Redesigning a minibinder against a nitrite reductase small subunit

A phenylalanine one place from the end of the target chain stood out at this site, with six side chains of the starting binder gathered around it. The target was the small subunit of assimilatory nitrite reductase (NAD(P)H) from unclassified Candidatus Hydrogenedentes, and the binder was a 79-residue minibinder. None of these designs was made or assayed, so every structure and binding effect is a prediction.

Target sequence: MQGKMIKAAKVSDFENRCVRSVRILGRHVAIIKNPDGSFRAMEGGCKHQNADLTTGKVSNGIVTCSWHGWQYDIESGACVQGGSASLRPYACRVEGDDILISLQPVDPDASSSSFVPFE

Starting binder: SRLRRRVRRLARKYGFPPDEDANLTMEYAYRRSLRYFRRGDPRGFYREIEQEEDEALRNLLRELAEVFFEELERRYGNQ

The predicted pose of the binder on its target:
């Protein structure tokens, strides 16, 4: 088991919605209720300039960023117009009414070097 | 360093063991504190912290911000 899972939303918040944007360390993360009632989480910030993708228009499973029109496949996270970087998934699980997600995407591109402030 | 030990102790207090997630959180707090310090608007970071959904994370970020703003003033404050 790797890292901290945090309480990011409540299942009851999705009675009248299927998507919610939350902030984790300044990043937009989209929490999505699937048609079967299960939940998943993925990067919700546009790879261009971190616009909140949940404010974008969705058509045929494609979200279009409201800022500069980059497009992503919601199921896979693939950027299908604009750039090449995909939206990565977050670990997501439900405990009672709590939806828990990881602090980082499940498969980050690379671990950074040790961080040392004020050097 | 003393500062690194202090911030790691704070992370453990709020349930962030010494792992990559704790390092990420400390790095985020440092970078944001530095940015708001340079703007002359440290209260802006505290307002930003309130947007975080998790209570333990908000508490940790507030304490990290206090530590980092204090140190930034000590090292670079020339008022």
């Amino acid at each position: 088991m790797q890292g901290k899972m945090i309480k990011a939303a409540k299942v009851s918040d999705f009675e009248n919605r299927c998507v919610r944007s939350v902030r984790i360390l300044g990043r937009h993360v989209a929490i999505i209720k699937n048609p079967d009632g299960s939940f998943r989480a993925m990067e919700g910030g546009c790879k261009h300039q971190n616009a909140d993708l949940t404010t974008g228009k969705v058509s045929n499973g494609i979200v279009t960023c409201s800022w500069h029109g980059w497009q992503y496949d919601i199921e896979s996270g693939a950027c299908v117009q604009g750039g090449s970087a995909s939206l990565r998934p977050y670990a997501c699980r439900v405990e009672g009414d709590d939806i828990l997600i990881s602090l980082q995407p499940v498969d980050p591109d690379a671990s950074s070097s040790s961080f040392v402030p004020f050097e | 360093s003393r500062l690194r030990r202090r911030v790691r102790r704070l992370a453990r207090k709020y349930g962030f063991p010494p792992d990559e997630d704790a390092n990420l959180t400390m790095e985020y707090a440092y970078r944001r504190s530095l940015r708001y310090f340079r703007r002359g608007d440290p209260r802006g970071f505290y307002r930003e912290i309130e947007q975080e959904e998790d209570e333990a994370l908000r508490n940790l970020l507030r304490e990290l911000a206090e530590v980092f703003f204090e140190e930034l003033e000590r090292r670079y404050g020339n008022q």

At the outset, binder helices 1, 2 and 4 met the target's tail at F115, P117 and F118. Helices 2 and 4 also covered target L25, while two binder loops reached the target's K4 to A8 stretch. Each candidate was built on and compared with the best design so far, called the template. Edits always refer to the binder, and target residues are labelled as such.

1. The first candidate combined T25I with E52Y and was predicted to bind better than the start. In helix 2, T25 had touched only target L25, whereas I25 also reached target L103, plausibly because a fully nonpolar side chain suited two leucines. In the loop, Y52 kept the contact with target I24 and the hydrogen bond to the target L25 backbone, but gave up those E52 had made with target R23 and G26. Neither edit could be credited alone, and both entered the template.

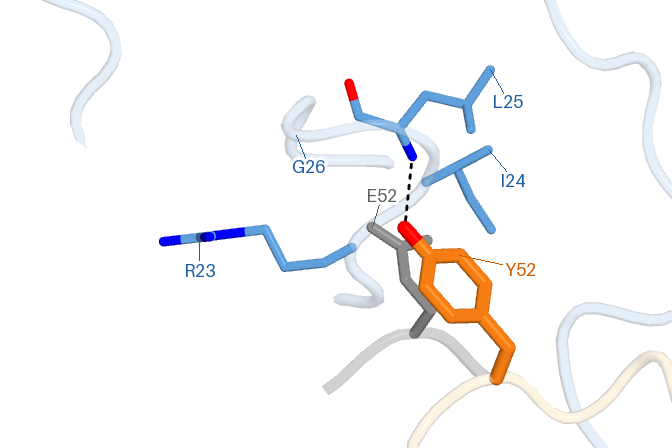
E52Y beside target R23, I24, L25 and G26, with the old side chain in gray, the new in orange and target residues in blue. The close-ups each come from a single predicted structure, whose polar contacts are dashed; the text follows the consensus of the predictions, so the two can differ.

2. With I25T and Y30P, the modelled interaction got weaker. I25 had rested on target L25 and L103, and Y30 on target F115, P117 and F118. Neither replacement held a consistent contact, and the binder shifted on the target. Proline lacks the backbone NH that a helix needs, so distortion of helix 2 may have added to the loss of the isoleucine. The template was kept.

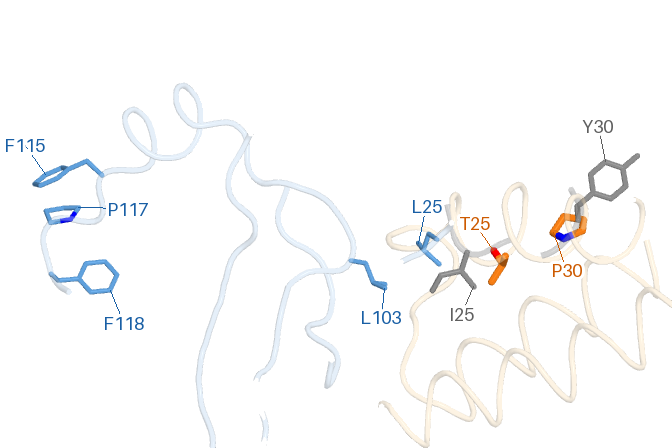
Y30P and I25T with target L25, L103, F115, P117 and F118.

3. R4K and E71K together were predicted to be neutral. In helix 1, R4 had lain against target V116, while K4 only grazed target S113. Position 71 in helix 4 stayed on target F118 despite the charge reversal, suggesting that this contact depended more on the side chain's methylene groups than on its charged tip. Neither edit was retained.

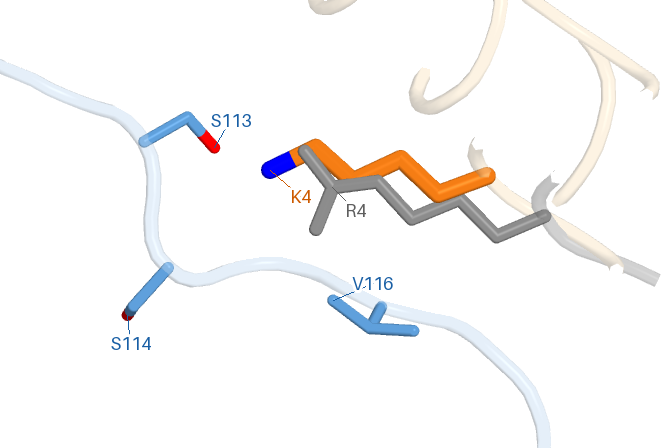
R4K near target S113, S114 and V116.

4. The pairing of P18N and E20A was expected to enhance affinity. Loop residue P18 had made no lasting contact, but N18 settled against target G3. In helix 2, E20 had brushed target Q104 and A110 to S112, and A20 brushed only target Q104. Binder L24 and M26 picked up target L25 and P117 respectively, although R4 left target V116. A more flexible loop or the removal of a poorly engaged charge could have helped helix 2 settle. This candidate became the template.

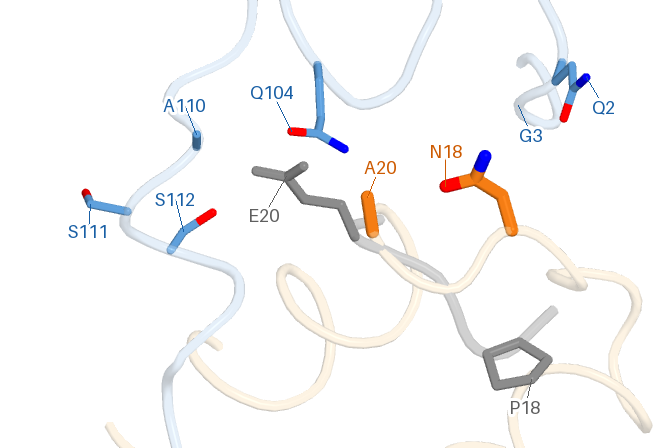
E20A and P18N with target Q2, G3, Q104 and A110 to S112.

5. Next came E27Y with D54W, predicted to bind far worse. Position 27 in helix 2 contacted target F115 either way. Loop residue D54 had touched target I6 and K7 and hydrogen-bonded to the latter's backbone, whereas W54 lay on target K4 and I6 without that bond. Binder F16, I25 and Y52 each lost a nonpolar contact too. The bulky indole may have disrupted a spot suited to a carboxylate, though E27Y could have contributed. Both were discarded.

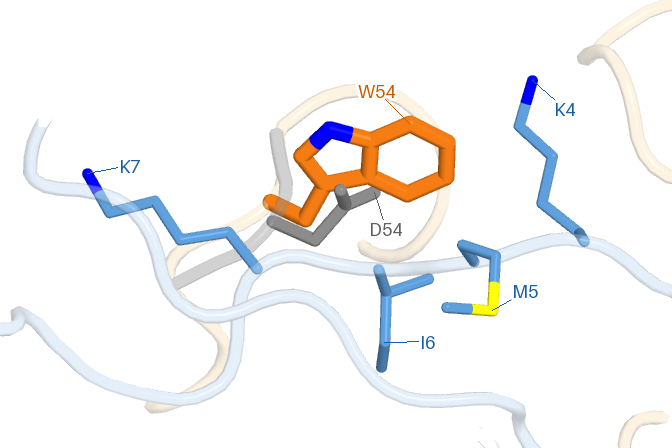
D54W against target K4, M5, I6 and K7.

6. Y28V plus R75V was expected to reduce affinity sharply. Y28 in helix 2 had spanned target L25 and G26, and valine reached only the leucine. In helix 4, V75 still touched target F118, as arginine had. An aromatic ring can lie flat over a glycine's exposed backbone, and valine is a mediocre helix former, so either effect might have mattered. The small contact change did not fully explain so large a drop. The template stood.

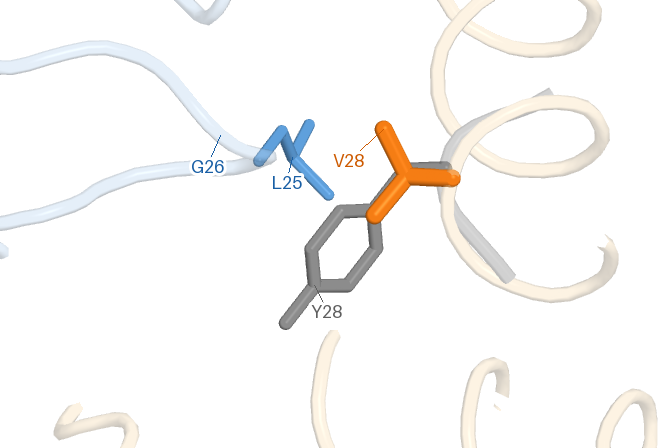
Y28V beside target L25 and G26.

7. Introducing Y30F and R35Y, both in helix 2, left the modelled interaction about as strong as before. F30 covered target F115, P117 and F118 just as tyrosine had, implying that the hydroxyl added little. Position 35 had no regular partner on the target as either arginine or tyrosine. The edits were not carried forward.

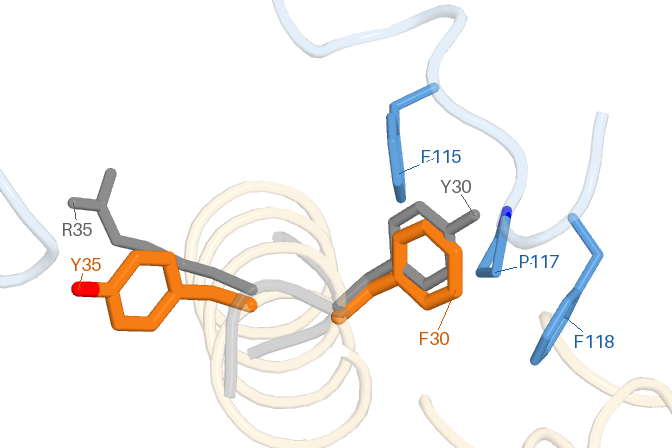
Y30F and R35Y, shown with target F115, P117 and F118.

8. A candidate carrying V7L and A56D was predicted to bind about as well as the template. In helix 1, L7 just reached target P117, which valine had not. In helix 4, D56 turned a glancing contact with target K4 into a salt bridge. Surface salt bridges often barely repay the cost of shedding water, which may be why no benefit appeared. The template did not change.

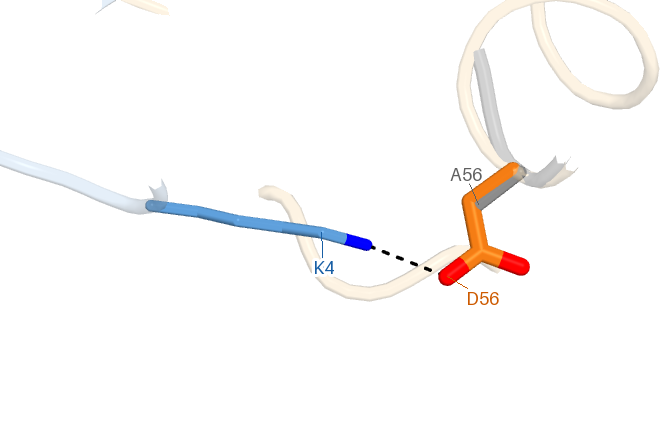
A56D next to target K4.

9. For L24K with F68L, no real change in affinity was expected. K24 in helix 2 kept the leucine's contacts with target L25 and Q104 and added a hydrogen bond to target S112, but it put a positive charge near target R27. Those effects may have cancelled. In helix 4, L68 held on to target F118 while losing target P117. Neither edit was adopted.

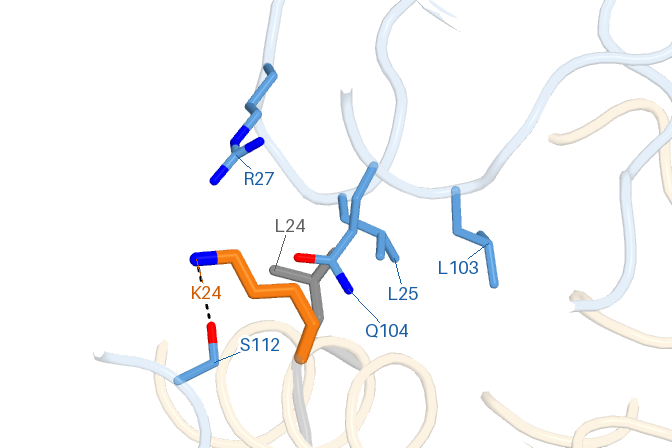
L24K among target L25, R27, L103, Q104 and S112.

10. S1F and D21H were jointly predicted to be deleterious. The binder's first residue had no stable contact before or after. D21 in helix 2 had rested on target L103 and hydrogen-bonded to target Q104; histidine touched target G3 and L103 but lost the bond. Binder N18 also came off target G3, and I25 off target L103. This pointed to the larger ring at 21 as the likelier cause, and the pair was dropped.

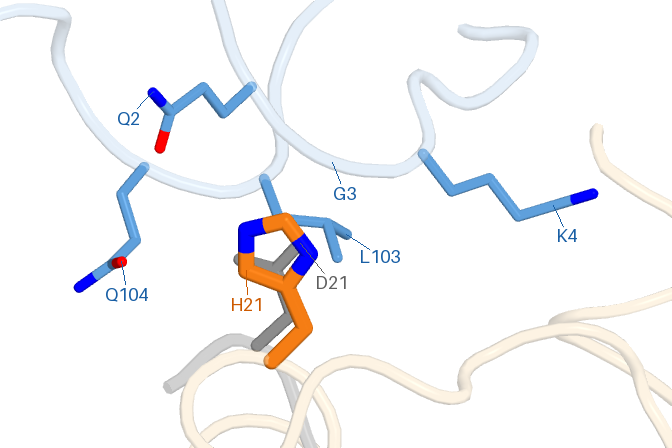
D21H with target Q2, G3, K4, L103 and Q104.

11. The edits D54E and L72E made little difference to predicted binding. In the loop, E54 reproduced the aspartate's contacts with target I6 and K7, including the backbone hydrogen bond, so a longer carboxylate seemed to fit. E72 in helix 4 still lay against target F118, with which binder Y30 and L34 made new contacts, perhaps compensating for the lost leucine. The template remained in place.

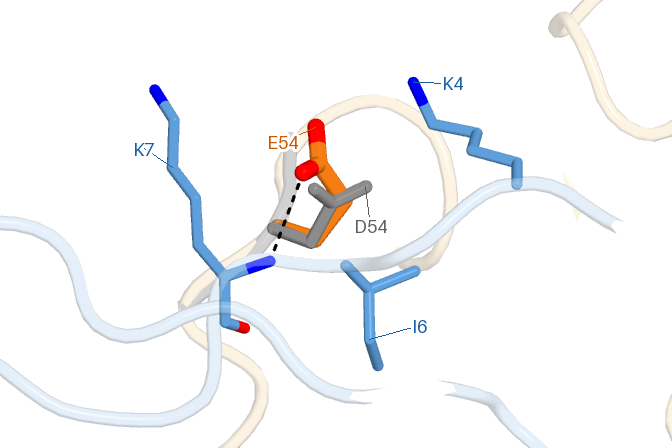
D54E alongside target K4, I6 and K7.

12. When S1I was combined with F16G, the modelled interaction weakened. Position 1 again found no steady partner. Loop residue F16 had bridged target K4, I6 and L103, and glycine, having no side chain, kept none of this. Binder I25 and M26 also lost target L25 and P117 respectively. Uncovering that largely nonpolar patch, and perhaps loosening the loop, was the probable cost. Both edits were set aside.

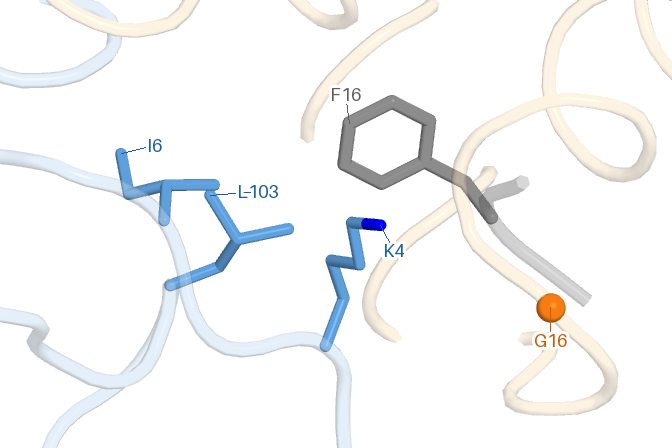
F16G facing target K4, I6 and L103.

13. Two loop edits, N18S and E53Q, were predicted to be neutral. Serine gave up the asparagine's contact with target G3, while Q53 stayed on target K7 and exchanged target A8 for A9. Apparently neither the contact at 18 nor the negative charge at 53 was essential. The template kept N18 and E53.

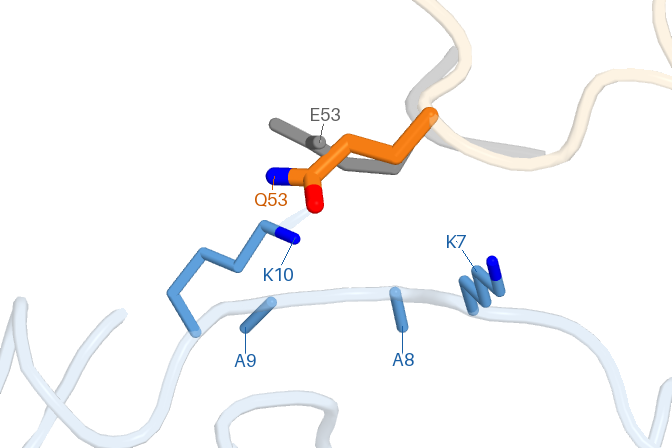
E53Q along target K7, A8, A9 and K10.

14. Affinity was expected to hold level with N18P and I25F. Restoring proline removed the contact between position 18 and target G3, though binder P17 took it over. F25 lay on target L25 and L103 just as isoleucine had, suggesting that the leucine pair could accept an aromatic ring as well as an aliphatic group. This candidate did not replace the template.

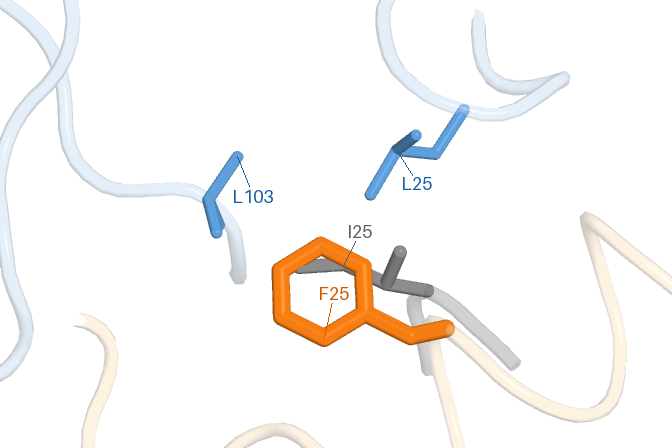
I25F with target L25 and L103.

15. Y30E with L72M was predicted to bind neither better nor worse. Position 30 lost its hold on target F115, P117 and F118, position 72 left target F118, and binder L3, M26 and E27 shed tail contacts as well. The contacts did not explain why so much could go at no apparent cost. Possibly the tail contributed less than its many contacts implied, in which case candidate 2 suffered more from proline or I25T than from losing the ring. Neither edit was kept.

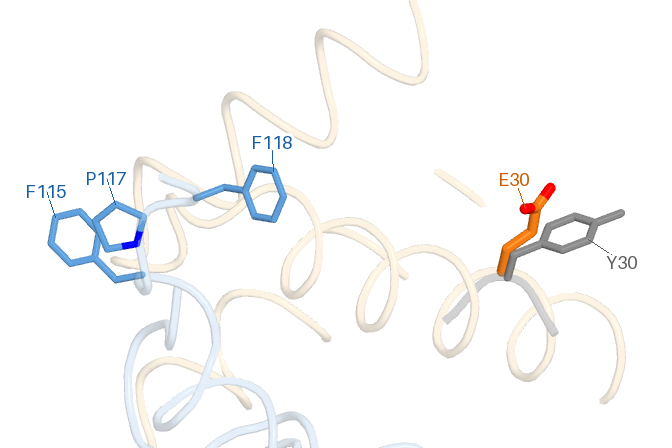
Y30E near target F115, P117 and F118.

16. After M26Q and E53R, the modelled interaction was essentially unchanged. M26 in helix 2 had leaned on target P117, whereas glutamine only skimmed target F115 and P117. R53 extended along target K7, A8 and A9 and formed a salt bridge with target D13, but also approached target K10. Attraction and repulsion may have balanced on this mixed surface. The template was retained.

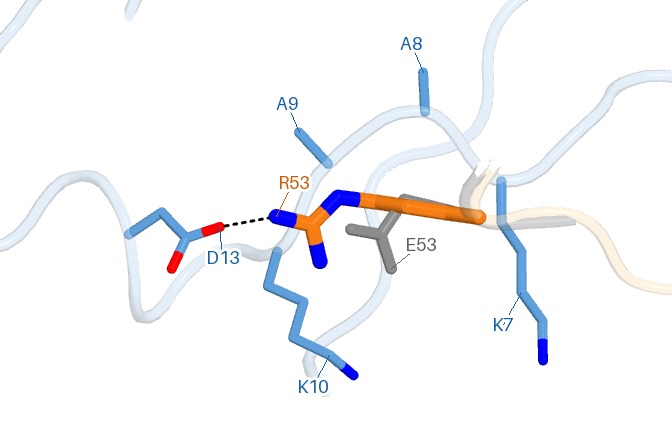
E53R beside target K7, A8, A9, K10 and D13.

17. The combination of N23H and A56L had a neutral predicted effect. N23 in helix 2 had only grazed target S112 and S113, while histidine hydrogen-bonded to the target S112 backbone and lay against target S113 and F115. L56, like alanine, hardly met target K4. It was unclear from the contacts why the additions brought no gain, and the edits were left behind.

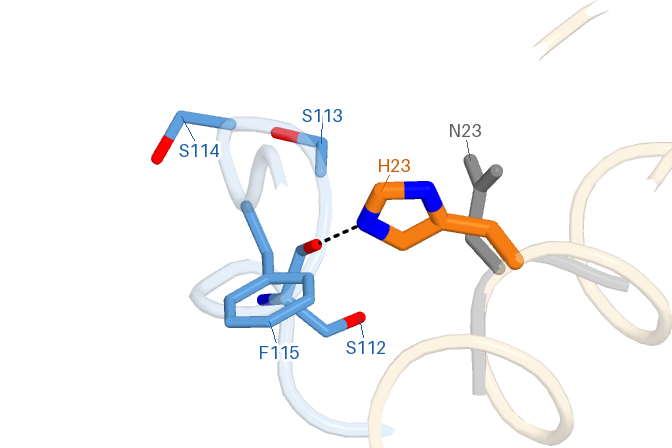
N23H with target S112, S113, S114 and F115.

18. N23Q together with D54E was predicted to be beneficial. Glutamine, one methylene longer than asparagine, replaced glancing contacts with a hydrogen bond to the target F115 backbone. E54 preserved the aspartate's interactions and added target K4. Binder S1 and L3 gained target V116, and R4 bonded to the target S114 backbone. Candidate 11 had included D54E without a gain, hinting that Q23 mattered, but neither edit was tried alone. Both joined the template.

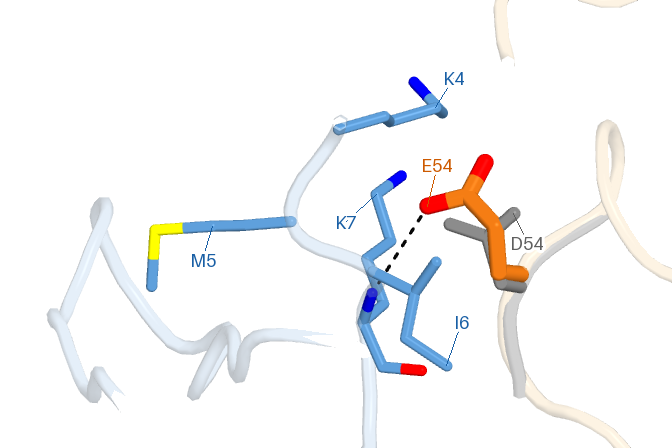
D54E against target K4, M5, I6 and K7.

Candidate 18 was the best design overall. It carried P18N, E20A, N23Q, T25I, E52Y and D54E, had a confidently modelled interface, and was predicted to bind far better than the start.

Final binder: SRLRRRVRRLARKYGFPNDADAQLIMEYAYRRSLRYFRRGDPRGFYREIEQYEEEALRNLLRELAEVFFEELERRYGNQ

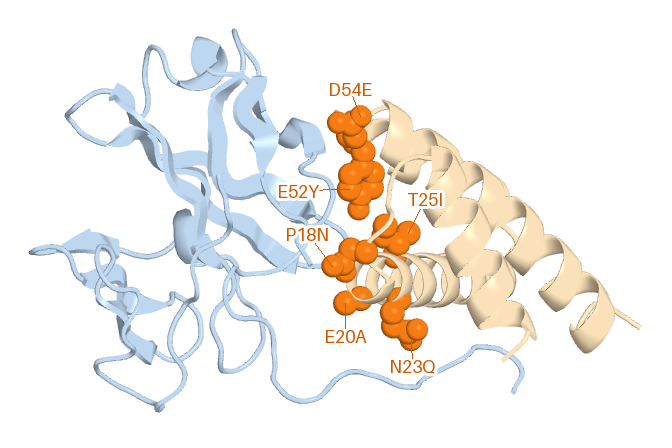
The whole final complex, with the target in pale blue, the binder in pale orange and side chains that differ from the start as orange spheres.

The predictions favored nonpolar cover over target I6, L25, G26 and L103, supplied by phenylalanine at binder position 16, isoleucine or phenylalanine at 25, and tyrosine at 28. Around that patch they favored polar side chains of the right reach: aspartate at 21 for target Q104, aspartate or glutamate at 54 for the target K7 backbone, and probably glutamine at 23 for the target F115 backbone. Binder N18, A20 and Y52 accompanied predicted gains, although N18 proved replaceable. Because the edits came in pairs, all these assignments remained inferences.

The binder positions surrounding target F118 were more forgiving, with 30, 68, 71 and 72 each accepting a substantial change, and new salt bridges from 53 or 56 brought no predicted gain. The changes to avoid, judging by the pairs predicted to bind worse, were glycine at 16, bulky rings at 21 or 54, threonine at 25, valine at 28 and proline within helix 2. E27Y and R75V also stayed under suspicion, since each appeared only in a pair with a large predicted loss.